# Helices against an anti-sigma-factor antagonist

The surface this binder covers is formed by two helices and their neighboring loops on an anti-sigma-factor antagonist from Mycolicibacterium thermoresistibile. The binder is a helical miniprotein of 72 residues. Every structure and binding outcome here is a computer prediction, and none has been measured.

Target sequence: MILPVPRPSPGGGEAVTCHAADFATRWVNSATVVIRVDGELDAANSPQLVDYALRHAGRIKYLVADLTGVEFFGIAGFSAAHDINGRCAHAKLTWTLVPSPAVVRLLQICDPDGTLPLNTTVPDSVWDNGGSGGLFQLIPEAG

Starting binder: PSFEEAVRVTAERAREAGIEVDDELLRRGVRLLGRIMPRQAGAAEHYNPEKLSERIVKLLKENPEDIDRILQ

In silico complex, binder last:
């Protein structure tokens, strides 16, 4: 074993404070991680979010960026989301972003063609993973 | 070229909308958003200064309390 691999644990994980934002990791299962962000995403911490969100990319199949607690979201945050999207595409990692109202407002202006994979809620039912390994099967897509 | 033209057009539109924004901050916003929008990164012919300036000014108009931060 070259590096210890963290085991998934409910309700907890790795956490970091980066300027005006808190980043936290919650494992849904061994192949699915939820990255929760609370606070404000600007130039001071958005590049760190990219590194934080993708530090397990080689080991997972699904990533949820839970931005429902984001109170401020600027162009640097959008640039970070775009970078995550490109890295996920390159790594063939399926991901979704769950926005707050602040994130929705900025994306309506900056991403009008909807290039980022958005969901409306962070699915708790995928947490159970009772008969399916797919994070997205329990989230109906409007439109 | 296209970057400088996009900055100039954006600054003119912001001024016409009554928005004061630092020139260095404006350049940063144009560079960041321009990197994302075109099909080929940084290509002048794929940049639309009118659309880029329109989006930046709309961001500034809709976030008047955060002008200094929204473009960072």
């Amino acid at each position: 074993m070259i590096l210890p691999v963290p085991r998934p644990s409910p309700g907890g994980g790795e956490a970091v404070t980066c300027h005006a934002a808190d980043f936290a990791t919650r494992w849904v299962n061994s192949a699915t991680v939820v990255i929760r962000v609370d606070g404000e995403l600007d130039a001071a911490n958005s590049p760190q979010l990219v590194d934080y969100a993708l530090r397990h990319a080689g080991r997972i199949k699904y990533l949820v960026a839970d931005l429902t607690g984001v109170e401020f979201f600027g162009i640097a945050g959008f640039s970070a989301a775009h970078d995550i999207n490109g890295r996920c595409a390159h790594a063939k990692l399926t991901w979704t972003l769950v926005p707050s109202p602040a994130v929705v407002r900025l994306l309506q202006i900056c991403d009008p063609d909807g290039t980022l994979p958005l969901n409306t809620t962070v699915p708790d039912s995928v947490w159970d993973n009772g008969g399916s390994g797919g994070l997205f099967q329990l989230i109906p897509e409007a439109g | 070229p296209s970057f400088e033209e996009a900055v100039r057009v954006t600054a003119e539109r912001a001024r016409e909308a009554g928005i004061e924004v630092d020139d260095e901050l404006l350049r940063r916003g144009v560079r960041l958003l321009g990197r994302i929008m075109p099909r080929q990164a940084g290509a002048a012919e794929h940049y639309n200064p009118e659309k880029l300036s329109e989006r930046i000014v709309k961001l500034l108009k809709e976030n008047p309390e955060d002008i200094d931060r929204i473009l960072q």

Binder helix 2 lies along target I75, F78, S79 and H82. Helix 3 faces target L106, I109 and C110, while helix 4 reaches target F72 and the acidic pair E40 and D42. Each mutant is made from the best design so far, the incumbent, and compared with it. All mutations are in the binder.

## The edges of the interface

Consider I67P, which is predicted to improve binding. Neither side chain at this helix 4 position keeps a steady contact with the target, and neighboring D66 stops touching target F72. The contacts don't explain the gain, though proline often suits the first turn of a helix and may steady it. I67P is carried forward.

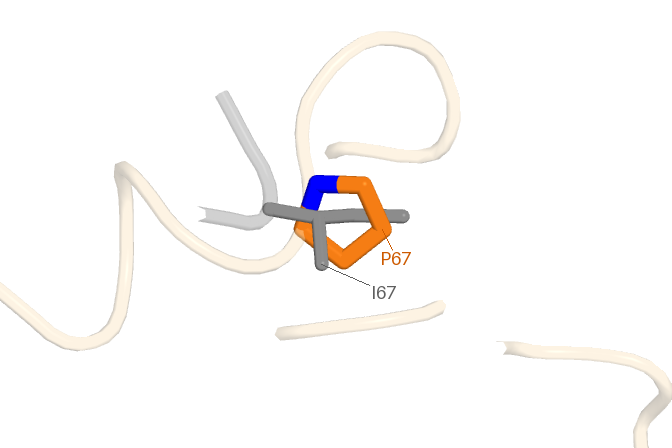
I67P, with no target residue near enough to draw; close-ups show the old side chain in gray, the new in orange and target residues in blue. Throughout, dashed lines are the polar contacts of just the one model drawn; a bond that most other predictions lack is treated as absent in the text.

Predicted affinity after R28K stands about level with the incumbent's. In helix 2, arginine only grazes target A43, and lysine has no lasting contact. That slight touch seems to be worth little, and the incumbent stays.

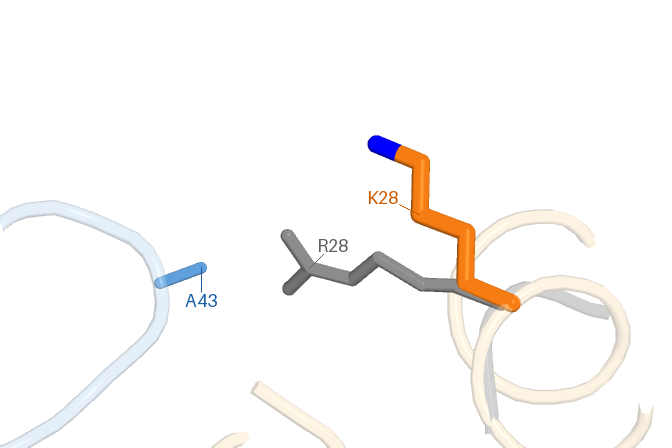
R28K beside target A43.

The binder with E62D and R69Y is expected to underperform the incumbent badly. In helix 3, E62 brushes target R105 and I109, whereas aspartate rests on I109. In helix 4, tyrosine keeps arginine's contact with target F72 but replaces its salt bridge to target E40 with a hydrogen bond. Losing a positive charge beside an acidic loop is a plausible cost, although the pair doesn't isolate it.

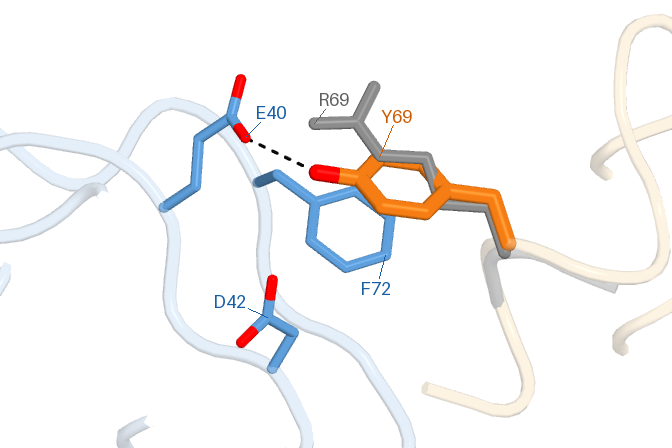
R69Y with target E40, D42 and F72.

## Helix 3 and the hydrophobic patch

The binder is changed by L59I, and predicted binding suffers. Leucine sits against target I75, L106, I109 and C110, and so does isoleucine, so the contacts alone give no reason. Isoleucine branches closer to the backbone, which may fit this spot less well in this incumbent.

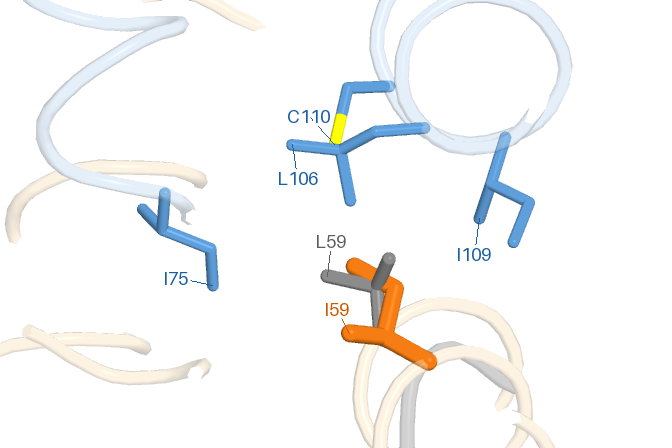
L59I among target I75, L106, I109 and C110.

With L59E, the binder's modelled hold loosens drastically. No reliable bound arrangement emerges, so there are no new contacts to read. Glutamate would put a charge where leucine meets a largely nonpolar patch, and the likely penalty is giving up water without finding a partner.

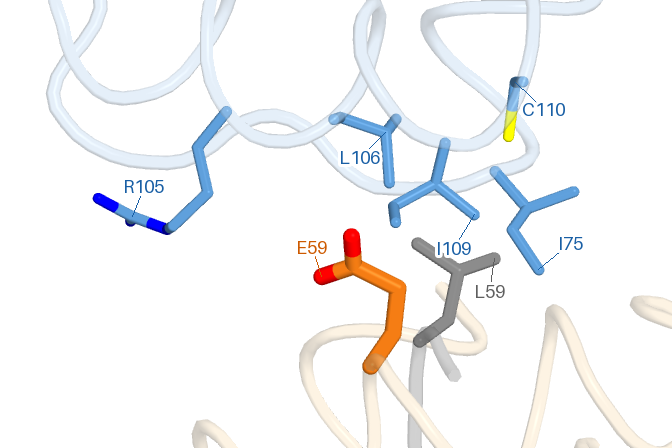
L59E with target I75, R105, L106, I109 and C110.

## Helix 2 and its neighbors

The V9I and P38R mutations together boost predicted affinity. Neither position, in helices 1 and 2 respectively, touches the target steadily before or after. Nearby, binder R39 gains a salt bridge to target D83, and Q40 settles against target H82 and hydrogen-bonds to T115. Binder L33 loses target I75, and R35 loses its hydrogen bond to target S79.

Removing a proline may let the end of helix 2 lie differently, but neither mutation can take the credit alone. Both are carried forward.

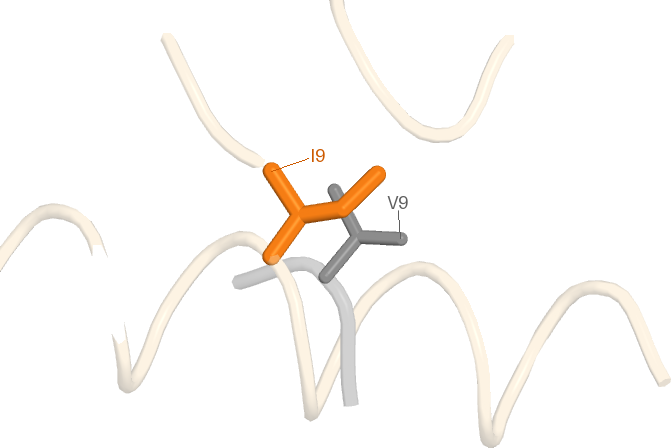
V9I, with no target residue close enough to be drawn.

Consider L32K with L59M, a pair that tends to worsen predicted binding. In helix 2, L32 covers target I75 and A76; lysine keeps I75 and trades A76 for S79. Methionine retains leucine's partners at 59, while the bridge from R39 to target D83 disappears. A charge beside nonpolar I75 or a more flexible side chain at 59 could be responsible.

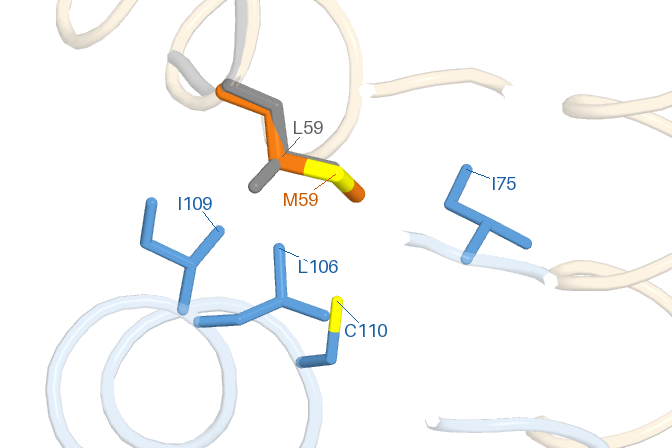
L59M among target I75, L106, I109 and C110.

Computed affinity after G29I and Q40K falls far below the incumbent's. Position 29 only skims target I75 either way. Glutamine at 40 hydrogen-bonds to target D111 and T115, whereas lysine forms a salt bridge with D111 and rests on T115; both touch H82.

Elsewhere, binder I36 loses target H82, I70 shifts from target F72 to I75, and R55 loses its hydrogen bond to the backbone of target C110. Added bulk at the glycine may disturb the binder's own packing. Whatever the cause, a new salt bridge doesn't rescue the pair.

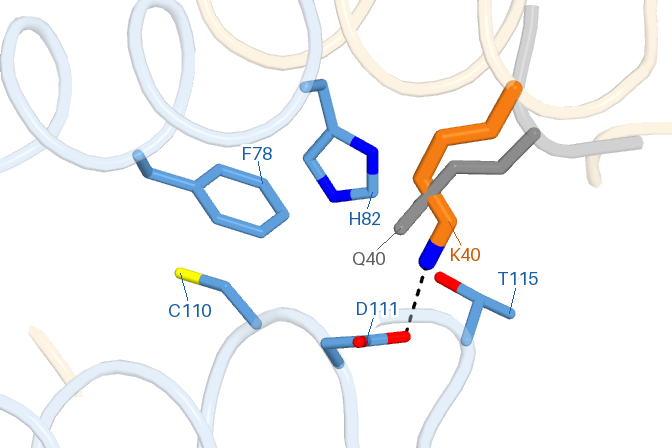
Q40K with target F78, H82, C110, D111 and T115.

The binder with R39N and R55I roughly matches the incumbent in predicted binding. Asparagine gives up the bridge to target D83. In helix 3, isoleucine lies against target C110, replacing arginine's hydrogen bond to that backbone and its contact with P112. Binder R35 regains target S79, which may compensate. Neither arginine looks indispensable, but the incumbent keeps both.

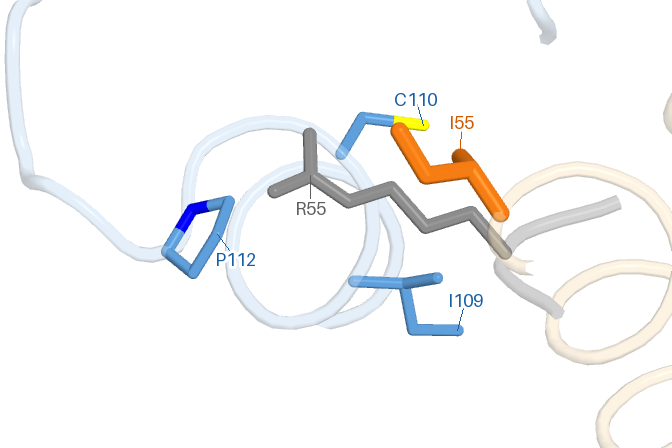
R55I with target I109, C110 and P112.

## Where helices 2 and 4 meet the target

The binder is changed by I36R and L71I, and the prediction is weaker binding. I36 lies across target F78, S79 and H82. Arginine keeps the aromatic contacts, hydrogen-bonds to S79 and bridges to D83, while binder R39 loses D83, so that bridge merely changes hands. In helix 4, isoleucine at 71 touches target I75 more fully than leucine does. The extra contacts don't account for the decline, and either mutation could cause it.

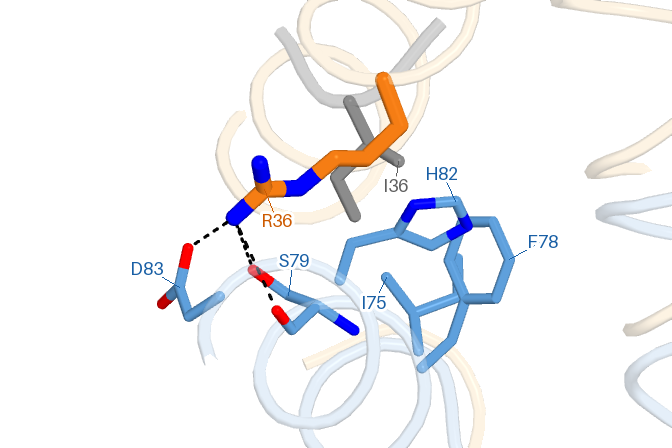
I36R with target I75, F78, S79, H82 and D83.

With L59E and I70V, the predicted grip loosens severely, and no trustworthy bound pose is found. In the incumbent, L59 fills the hydrophobic patch, while I70 rests on target F72 and makes a backbone hydrogen bond with I75. L59E already fails this way on its own, so we learn little about valine at 70.

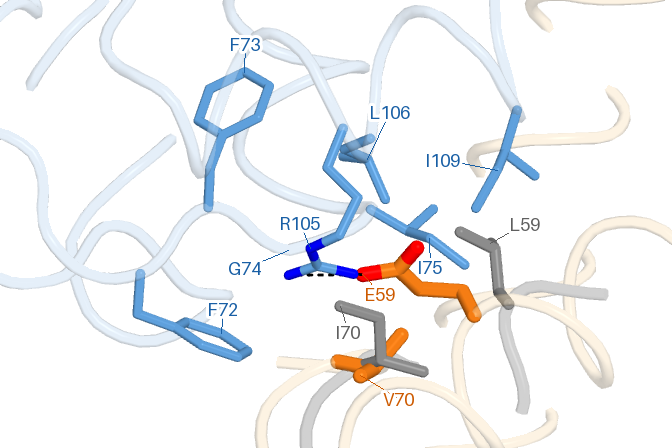
L59E and I70V with target F72, F73, G74, I75, R105, L106 and I109.

The I36L and I70L mutations sharply compromise computed affinity. Leucine at 36 still meets target F78, S79 and H82, and leucine at 70 keeps target F72 and the backbone bond to I75. Binder R55 loses its bond to target C110, but an earlier mutant tolerates that. The contacts leave the drop unexplained; side-chain shape may matter at one or both sites.

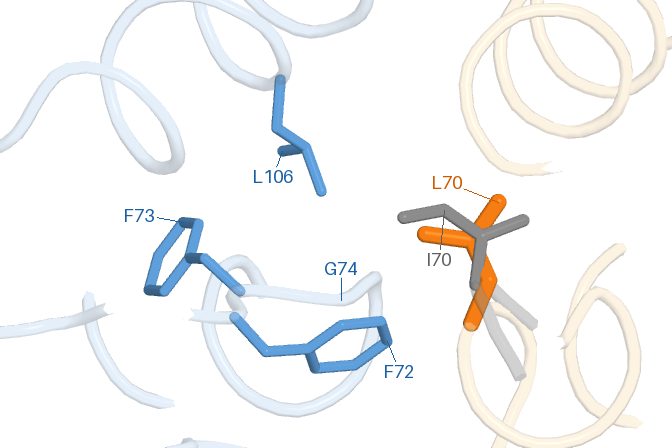
I70L with target F72, F73, G74 and L106.

Consider R39K with Q72F, which is predicted to leave binding about where it is. Lysine loses the bridge to target D83 and only brushes H82. At the binder's tail, phenylalanine lies on target D42, A43 and A44, exchanging backbone hydrogen bonds with I75 and A76 for one with A43. Both sites may be permissive, or their effects may cancel. Neither mutation is kept.

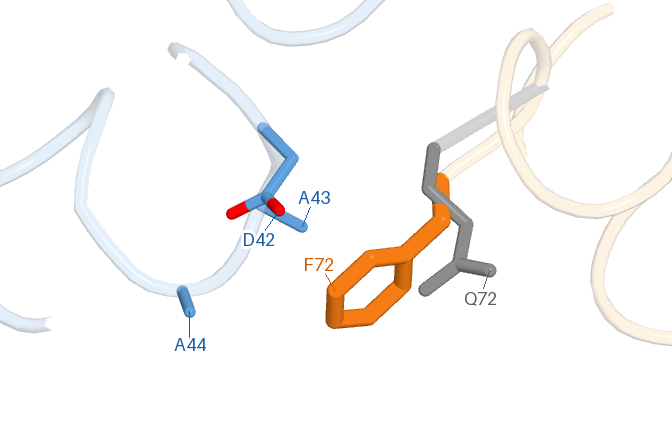
Q72F with target D42, A43 and A44.

Modelled affinity after I36F and L59I is close to the incumbent's. Phenylalanine keeps target F78 and H82 and exchanges S79 for D111, while binder Q40 loses target H82, D111 and T115. Isoleucine at 59 no longer reaches target I75. Since L59I alone hurts an earlier incumbent, the aromatic ring may offset its cost, or the intervening mutations may soften it. The incumbent stays.

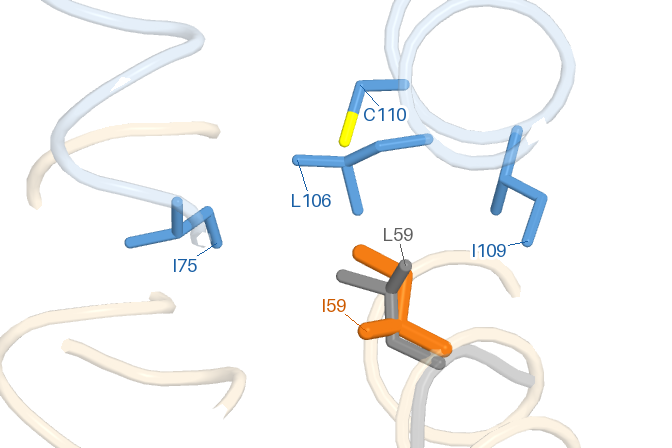
L59I among target I75, L106, I109 and C110.

The binder with L32P and Q40E is predicted to underperform the incumbent. Proline keeps target I75 but loses A76, and it may distort the middle of helix 2. Glutamate hydrogen-bonds to target H82 and T115, yet brings a negative charge close to D111, which glutamine bonds to. Both liabilities are plausible, and this mutant can't separate them.

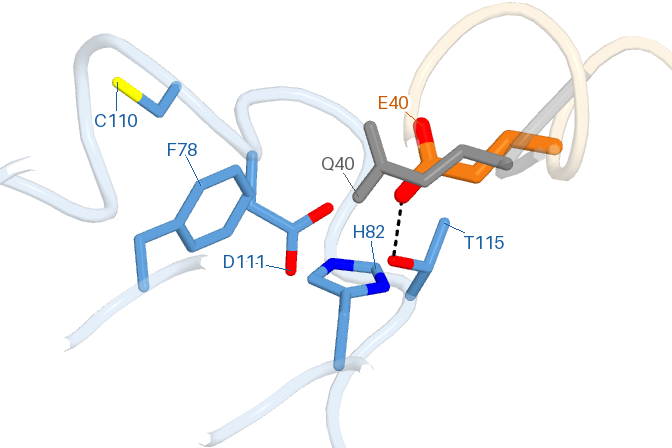
Q40E with target F78, H82, C110, D111 and T115.

The binder is changed by I36V and K51I, and predicted binding strengthens. The smaller valine keeps target F78 and H82 but releases S79, and binder Q40 comes off target H82. Position 51, in helix 3, has no steady target contact as either residue. With no contact gained, better seating of helix 2 or better internal packing is only a guess. Both mutations enter the incumbent.

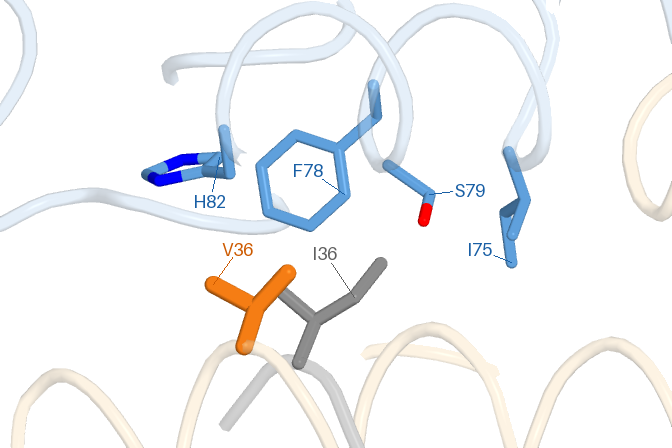
I36V with target I75, F78, S79 and H82.

## Helix 4 and the rim of helix 3

With L71T, the expected hold becomes far looser. Both side chains only graze target I75, but other contacts shift. Binder R69 loses its salt bridge to target D42, I70 loses target L106, and R55 loses its bond to target C110, while V36, Q40 and I56 gain contacts. Leucine may position helix 4 by packing within the binder. That would also fit the weaker prediction for the pair containing L71I.

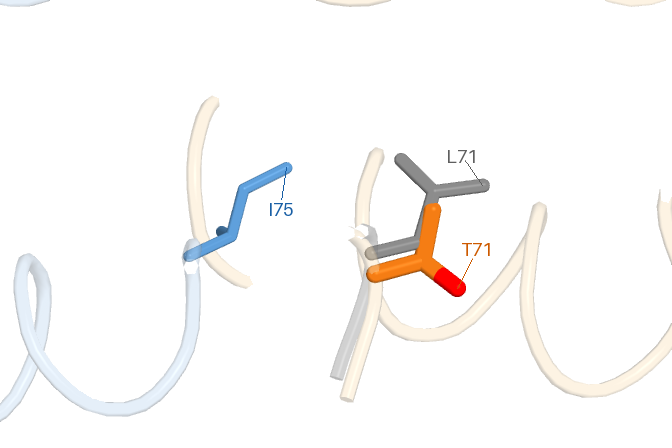
L71T beside target I75.

The E62D mutation spares predicted affinity, leaving it about the same. Aspartate keeps glutamate's contact with target I109 and adds a salt bridge to R105, perhaps too exposed to pay off. The incumbent stays. This result also points toward R69Y as the trouble in the earlier pair, although the background has changed.

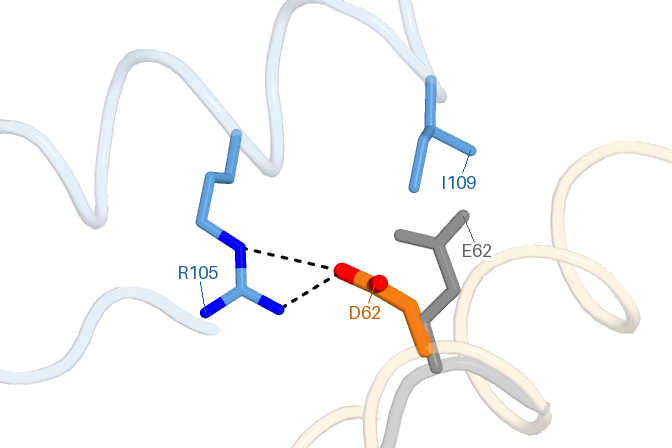
E62D with target R105 and I109.

## What this target wants

The best design carries V9I, I36V, P38R, K51I and I67P. It is predicted to bind far better than the start, with a confidently modelled interface.

Best binder: PSFEEAVRITAERAREAGIEVDDELLRRGVRLLGRVMRRQAGAAEHYNPEILSERIVKLLKENPEDPDRILQ

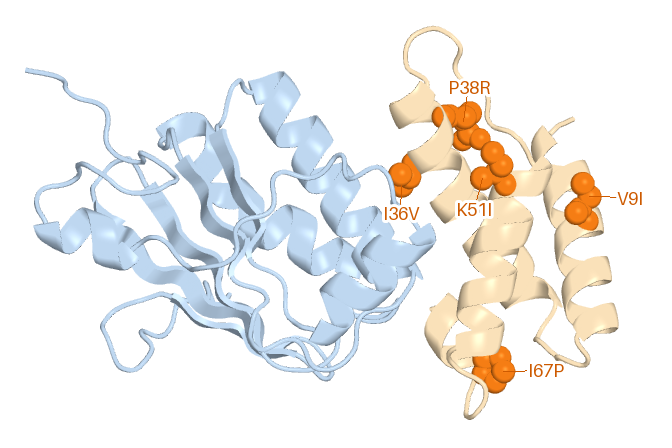
The whole final complex, with the target in pale blue, the binder in pale orange and side chains that differ from the start as orange spheres.

The predictions favor a nonpolar center, with binder L59 against target I75, L106, I109 and C110. They favor L32 over target I75 and A76, and a hydrophobic residue at 36 against target F78 and H82, with valine in the best design. Helix 4 does best with I70 on target F72 and L106, L71 beside it, and a positive R69 facing target E40 and D42. Neutral, polar Q40 suits target D111 and T115, while binder positions 28, 39, 55, 62 and 72 appear more forgiving.

The clearest things to avoid are glutamate at 59 and threonine at 71. Paired mutants also caution against lysine or proline at 32, charge at 36 or 40, bulk at 29, tyrosine at 69, and leucine at both 36 and 70. Extra salt bridges are no guarantee of better predicted binding. Of the retained mutations, only I36V touches the target, which suggests that the predictions also reward how the binder supports its contacting helices.